The target was a death-on-curing family toxin from a type II toxin-antitoxin system of Candidatus Saccharibacteria. The site was a largely helical surface, where leucines and valines lie among charged and polar residues beside a glycine-rich loop.

Target sequence: MIGLTLEQILQLHALVLVKDCGAGGVRDVGRLDAAVCAQTQVVFSEELYPDIFSKAAAVIRSVVADHPFVDGNKRTAILAGLTLLELNNYHFDAISGELEDFAVRIATDHLSIAEIADWLRAHVNEKELQ

The starting design, an 86-residue minibinder: QGSKAEGAQRLMRLLAAVNGPDSTVDGVDLRDFDPDDPRSQRFLRRLGERFASPRYGPVTRKDRDPSSAQAALTFFKRLFEALARQ

Predicted structure:
């Protein structure tokens, strides 16, 4: 599986703020690094998030919950998760309004990793051969 | 097999989906992004300049060098290539 690097998440954040004249940048480097490390976290010799959907969910929830950026955390979280899926041959097809509502739900309803992963599964198509 | 242009287009379509229904930025339609168009080049330059800003400095390690914008563009090109490979 191909993971996201710290650099790639930063690039995605800069893209998210392309229309904004407001504050860019990282508020908390440690929290950002934690979101990146969640993809490969191991507990008792097993990956905590073994499939790509759970890895994407972990990144999304970490950024939404921990606010590592000054601004654009929700949009960056979603873009990072979708980019991770795209890097692993899952192509997202959802309407943009659904994404904003979903990001808000993660924060307000405290969605679990499993709930986020299930939502992602319902909204992607695999581009691999049939 | 993908190209840099294909990777850029995939990423820009994701960005448009995340940022909402208005897919146009600085006269560039993100859903029909052509990285070789002069307007697209200007958009990417401004993005690189934003990425190189002091607010990203502690993480980017390139906080005041005039070449930092070009280095940021190089990072985006590598990301486009990664997306194009898969």
């Amino acid at each position: 599986m191909i993971g996201l690097t710290l650099e790639q998440i930063l690039q995605l954040h800069a893209l998210v703020l392309v229309k904004d004249c407001g504050a860019g940048g990282v508020r908390d480097v440690g929290r950002l690094d934690a979101a990146v490390c969640a993809q490969t976290q191991v507990v008792f010799s097993e990956e905590l998030y073994p499939d790509i959907f759970s890895k994407a969910a972990a990144v999304i929830r970490s950024v939404v919950a921990d606010h590592p950026f000054v601004d654009g955390n929700k949009r960056t979280a979603i873009l990072a998760g979708l980019t991770l899926l795209e890097l692993n041959n899952y192509h997202f097809d959802a309407i943009s309004g659904e994404l904003e509502d979903f990001a808000v739900r993660i924060a307000t309803d405290h969605l679990s990793i499993a709930e986020i992963a299930d939502w992602l599964r319902a909204h992607v198509n695999e581009k691999e051969l049939q | 097999q993908g190209s840099k242009a294909e990777g850029a287009q995939r990423l820009m379509r994701l960005l448009a989906a995340v940022n909402g229904p208005d897919s146009t930025v600085d006269g560039v339609d993100l859903r029909d992004f052509d990285p070789d168009d002069p307007r697209s080049q200007r958009f990417l330059r401004r993005l690189g300049e934003r990425f190189a800003s002091p607010r990203y400095g502690p993480v980017t390690r390139k906080d005041r060098d005039p070449s930092s914008a070009q280095a940021a563009l190089t990072f985006f090109k590598r990301l486009f290539e990664a997306l194009a490979r898969q």

All structures and outcomes here were predicted by a model, and none was measured. Each design added binder substitutions to the best design so far, called the reference.

The first design was Leu14→His + Gly20→Met. Leu14, in the binder's first helix, rested on target Leu82, while loop residue Gly20 grazed target Ser96. Against the reference, the pair was predicted to make a far poorer binder. No reliable pose emerged. A polar histidine may suit that leucine contact badly, but losing a flexible glycine could also have mattered.

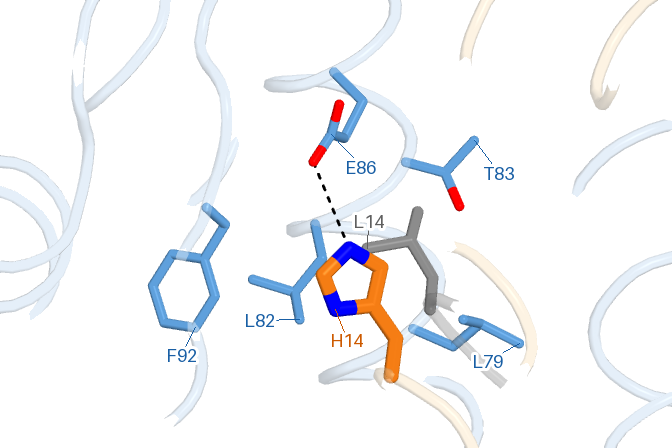
Leu14→His, with the old side chain in gray, the new one in orange and target residues, including Leu82, Thr83 and Glu86, in blue. Each close-up shows one of several predicted models, with close polar atoms joined by dashes; the description keeps to bonds found in a majority of the models.

Next came Arg55→Ala + Phe75→Glu. Loop residue Arg55 touched target Ala23 and hydrogen-bonded to the backbone of target Gly24; Phe75, in the third helix, lay against target Glu7 and Gln11. The change seemed to help predicted binding greatly, and this design became the reference. Ala55 only skimmed the target's loop, Glu75 kept a backbone hydrogen bond to target Gln11, and binder Met12 gained contact with target Leu15. These contacts do not readily explain so large a gain.

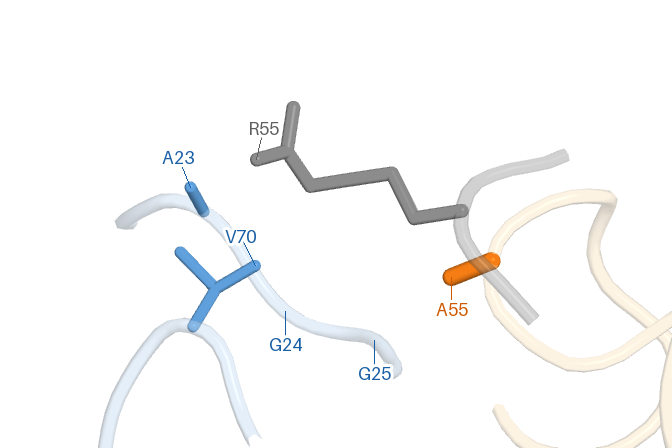
Arg55→Ala beside target Ala23, Gly24 and Gly25.

In Val18→Gln + Tyr56→Trp, the first-helix valine had sat against target Arg75, Ile78 and Leu79. The loop tyrosine had touched target Leu10 and Gly25 and hydrogen-bonded to target His13 and the Ala14 backbone. The modelled interaction suffered badly, leaving no dependable pose. Glutamine may be too polar for that patch, and tryptophan is bulkier than tyrosine and lacks its hydroxyl.

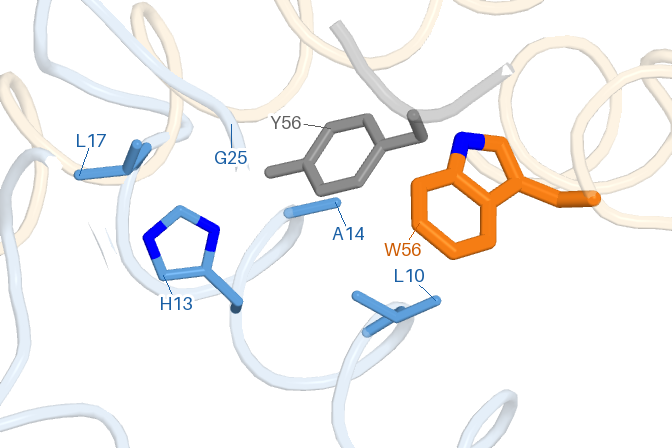
Tyr56→Trp, laid onto the reference pose, near target Leu10, His13 and Ala14.

Arg31→Lys + Arg50→Lys + Leu79→Arg spanned three regions. Loop residue Arg31 brushed target Ser96, second-helix Arg50 touched target Ala14 and hydrogen-bonded to the target's Leu17 backbone, and third-helix Leu79 met target Gln8 and Gln11. The computed verdict on binding: much worsened. Lys50 touched target Leu17 and Val18 without the hydrogen bond, and neither Lys31 nor Arg79 held a contact. Trading a packed leucine for a charge plausibly contributed.

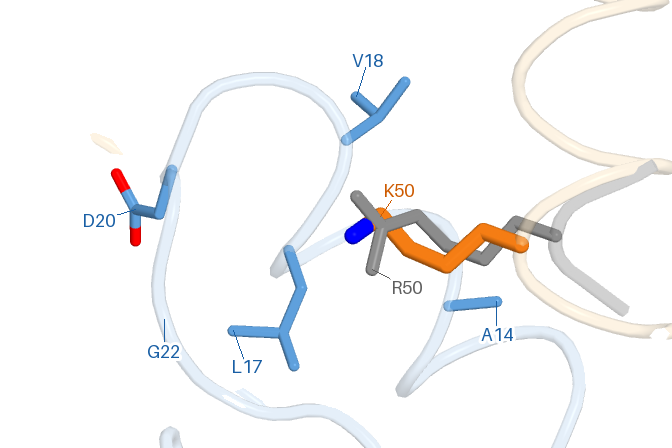
Arg50→Lys with target Ala14, Leu17 and Val18.

Gly20→Arg + Phe76→Glu + Leu79→Thr changed a loop glycine with no lasting contact and two third-helix residues, which together covered target Gln8, Gln11 and Leu15. Honestly, the mutant looked like a long step backward in the prediction. Its placement was uncertain, but a charge and a small polar side chain probably made poor replacements for that hydrophobic surface.

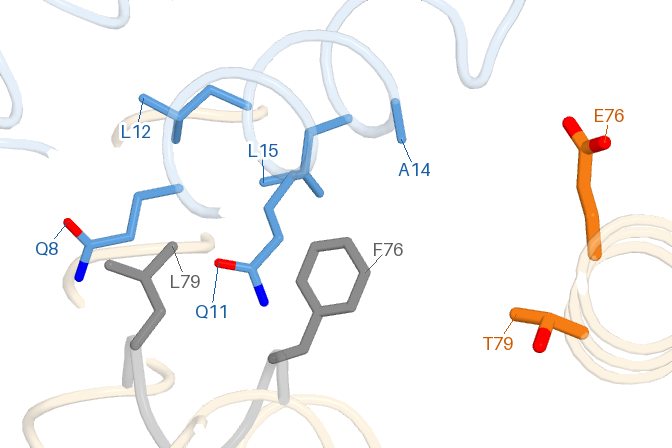
Phe76→Glu and Leu79→Thr, laid onto the reference pose, near target Gln8, Gln11 and Leu15.

In Val25→Ile + Leu83→Ala, the loop valine had touched target Val18 and Lys19, and the third-helix leucine target Glu86 and Leu87. The pair was predicted to leave the binder far poorer than the reference. Ile25 kept only target Lys19, Ala83 scarcely reached target Leu87, and binder Leu11 lost target Leu12. Alanine was probably too short, though isoleucine may also have fitted less well.

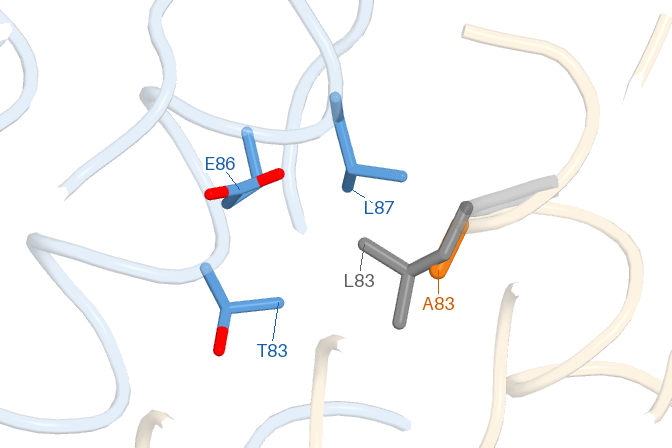
Leu83→Ala opposite target Thr83, Glu86 and Leu87.

Leu83→Glu + Gln86→Phe altered that leucine and the binder's last residue, both of which leaned on target Leu87. The change seemed to hurt predicted binding severely. Neither new side chain stayed in contact. Glutamate is a poor partner for leucine and may also have been repelled by target Glu86.

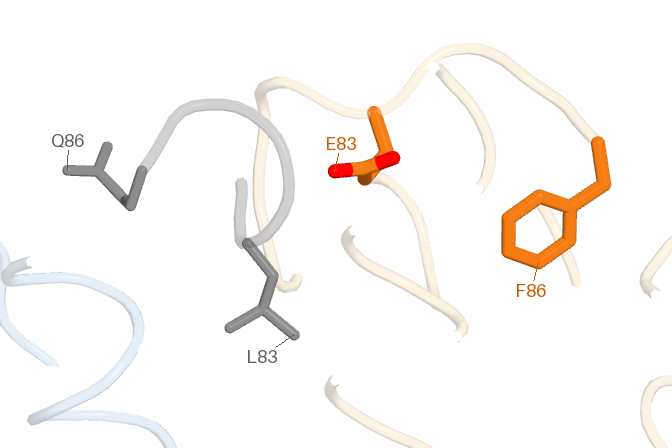
Leu83→Glu and Gln86→Phe, with the old binder laid onto the new pose and no target residue near enough to draw.

Arg50→Met + Leu83→Ala replaced the arginine bonded to the target's Leu17 backbone and again shortened the leucine facing target Leu87. The computed interaction suffered. Met50 lay against target Ala14, Leu17 and Val18 without that bond, and Ala83 again fell short. Binder Arg46 gained a hydrogen bond to the target's Val18 backbone, perhaps making this loss milder than that of the earlier Ala83 design.

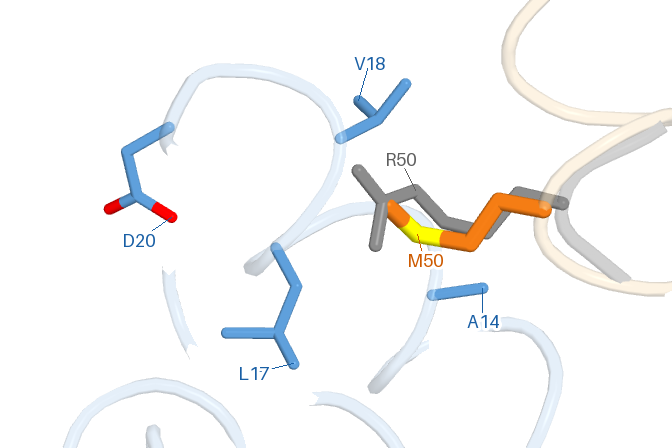
Arg50→Met with target Ala14, Leu17 and Val18.

Asn19→Tyr + Val25→Leu + Leu79→Tyr followed. First-helix Asn19 hydrogen-bonded to target Arg75, Val25 touched target Val18 and Lys19, and Leu79 touched target Gln8 and Gln11. The verdict on predicted binding: sharply worsened. Tyr19 hydrogen-bonded to target Asp20 and the Val16 backbone, Leu25 kept only target Lys19, and Tyr79 met target Gln8, Leu12 and Thr83. However, other first-helix residues lost their packing against target Leu12, Val16 and Ile78, suggesting that the larger side chains disturbed the helix's seating.

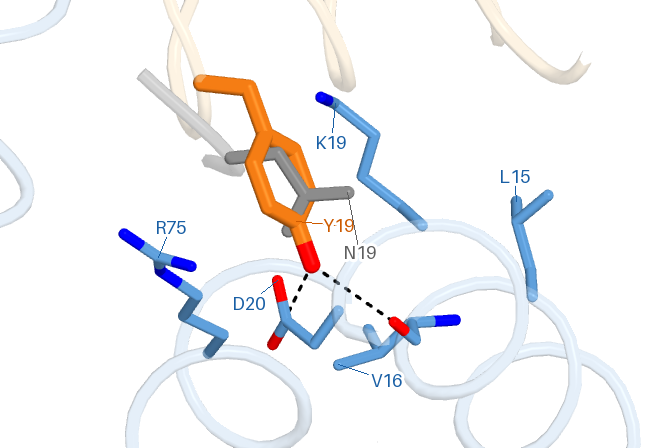
Asn19→Tyr among target Val16, Lys19, Asp20 and Arg75.

In Arg13→Asn + Leu15→Pro + Arg31→Gly, only first-helix Leu15 had been firmly engaged, against target Leu15 and Val16. Frankly, the modelled mutant looked like a major step backward. No trustworthy pose was found. Proline lacks the backbone hydrogen that a helix needs, so distortion of the first helix is a likely cause.

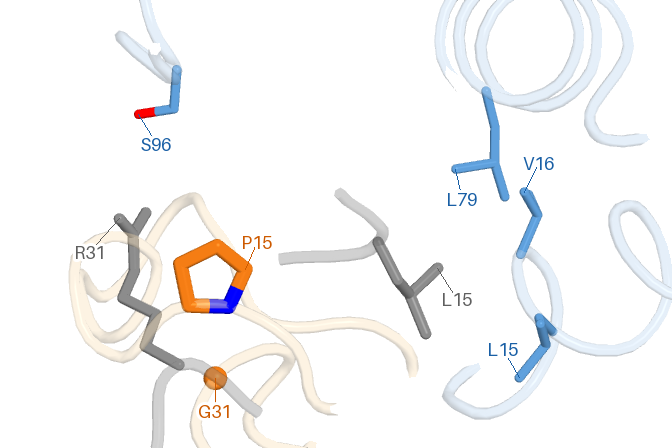
Leu15→Pro and Arg31→Gly, laid onto the reference pose, with target Leu15, Val16, Leu79 and Ser96.

Arg50→Asn + Phe76→Ser shortened the arginine on target Ala14 and Leu17 and the phenylalanine on target Gln11 and Leu15. Against the reference, this was predicted to give a much poorer binder. Asn50 made no lasting contact and Ser76 only grazed target Gln11. Both were probably too short and polar to cover this part of the target helix.

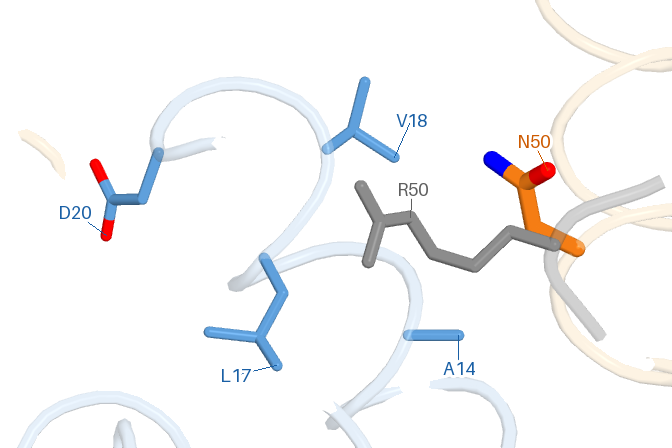
Arg50→Asn with target Ala14, Leu17 and Val18.

Asn19→Phe + Leu47→Ile + Phe51→Leu changed the asparagine bonded to target Arg75 and two second-helix residues: Leu47, on target Ala14 and Leu15, and Phe51, on target Leu10 and Gln11. The change seemed to help predicted binding, and all three substitutions entered the reference. Phe19 spread across target Val16, Val18, Lys19 and Arg75, while Ile47 added target Val18 and Leu51 added target Ala14. Broader nonpolar packing may have outweighed the lost hydrogen bonding, though no single substitution can take the credit. The similar Tyr19 had fared badly, perhaps because of its hydroxyl or its companion substitutions.

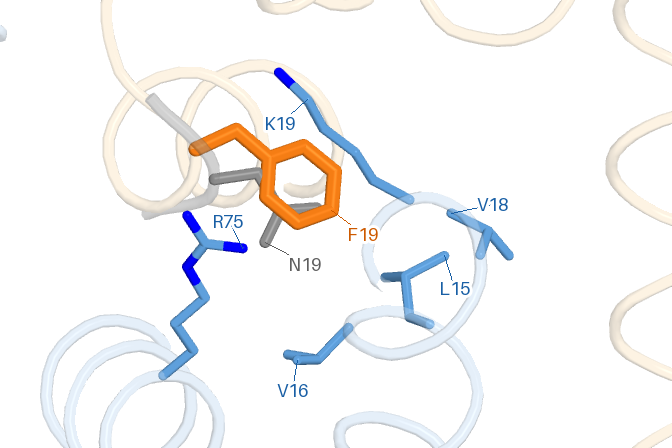
Asn19→Phe among target Val16, Val18, Lys19 and Arg75.

Leu15→Val + Phe19→Ala + Leu83→Pro replaced that new ring, the leucine on target Leu15 and Val16, and the leucine on target Glu86 and Leu87. The predicted interaction suffered heavily. Val15 touched target Leu15 and Leu79, but Ala19 and Pro83 held no contacts. Lost hydrophobic bulk is a likely reason, and proline may also have frayed the third helix.

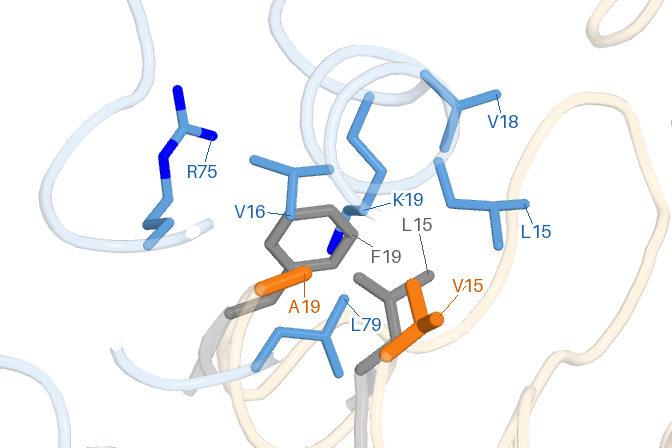
Phe19→Ala and Leu15→Val with target Leu15, Val16, Arg75 and Leu79.

Val25→Tyr + Leu83→Tyr put rings in place of the valine on target Val18 and the leucine on target Glu86 and Leu87. The modelled binding verdict: worsened. Tyr25 hydrogen-bonded to target Lys19 and Tyr83 to target Thr83, but they gave up target Val18 and Leu87, and binder Asp22 lost its backbone bond to target Lys19. The new hydrogen bonds apparently did not repay what they displaced.

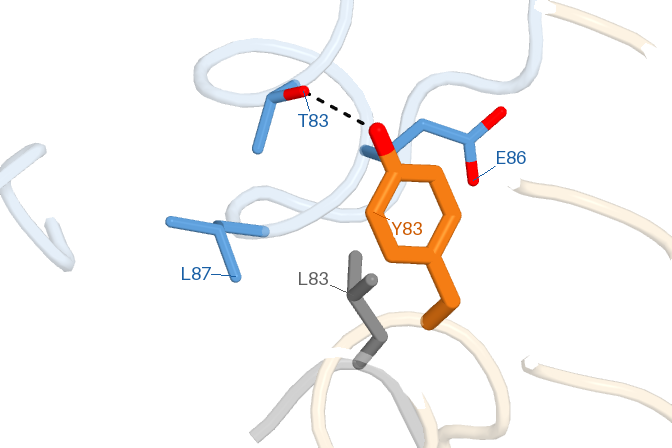
Leu83→Tyr opposite target Thr83, Glu86 and Leu87.

In Ala17→Trp + Glu75→Tyr, the first-helix alanine had touched target Phe92, and the glutamate had sat against the like-charged target Glu7. Honestly, the mutant looked like a step backward in predicted binding. Trp17 reached target Phe92, Asp93 and Ile95, and Tyr75 settled on target Gln11. With wider contact and a charge repulsion removed, the interface offers no clear explanation.

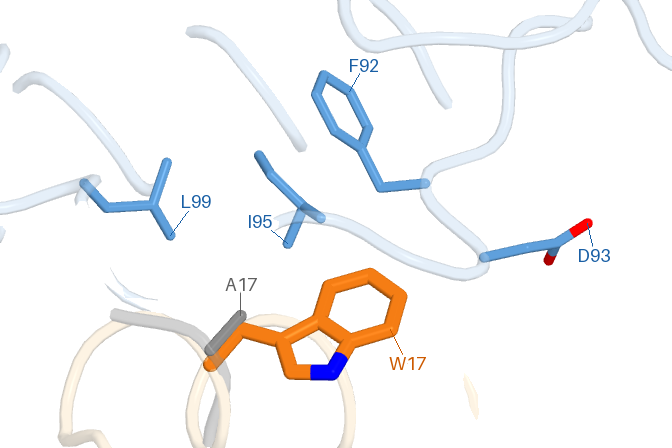
Ala17→Trp beside target Phe92, Asp93 and Ile95.

Tyr56→Leu + Phe76→Asn + Leu83→Val replaced the tyrosine bonded to target His13, the ring on target Gln11 and Leu15, and the leucine on target Glu86 and Leu87. The result was predicted to be a far poorer binder than the reference. Leu56 retained only target Gly25, while Asn76 and Val83 hardly reached the surface. Smaller side chains probably left gaps in all three places.

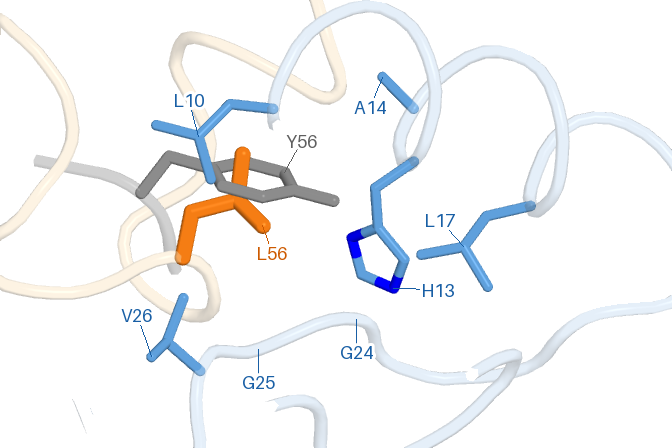
Tyr56→Leu near target Leu10, His13, Ala14 and Gly25.

The best design overall combined Arg55→Ala + Phe75→Glu with Asn19→Phe + Leu47→Ile + Phe51→Leu. It was predicted to bind far better than the start, with a confidently modelled interface.

Final sequence: QGSKAEGAQRLMRLLAAVFGPDSTVDGVDLRDFDPDDPRSQRFLRRIGERLASPAYGPVTRKDRDPSSAQAALTEFKRLFEALARQ

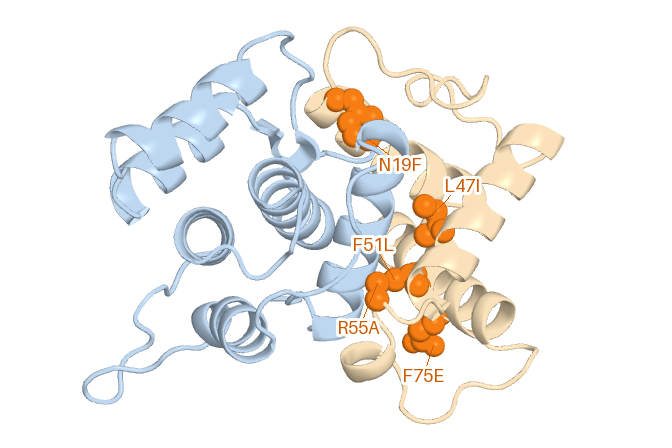
The final complex, with the target in pale blue, the binder in pale orange and side chains that differ from the start as orange spheres.

Against this target, the predictions favored broad, well-fitted hydrophobic coverage. In the binder's first helix, that meant leucines at 11, 14 and 15, valine at 18 and phenylalanine at 19, covering target Leu12, Leu15, Val16, Arg75, Leu79 and Leu82. Binder Phe43, Ile47, Leu51 and Phe76 lined the target helix from Leu10 to Val18, while binder Leu79 and Leu83 reached target Gln8 and Leu87. Every design that replaced binder Val25, Phe76, Leu79 or Leu83 fared worse, although always alongside other substitutions.

Around that core, the favored binder kept Tyr56 hydrogen-bonded to target His13, Asp22 in a salt bridge with target Lys19, and the long Arg50 against target Ala14 and Leu17. Binder Ala55 and Glu75 were favored as a pair, for unclear reasons. The predictions argued against prolines in the helices, small or polar replacements for packed hydrophobic residues, and bulkier side chains that gain new contacts at the expense of existing packing.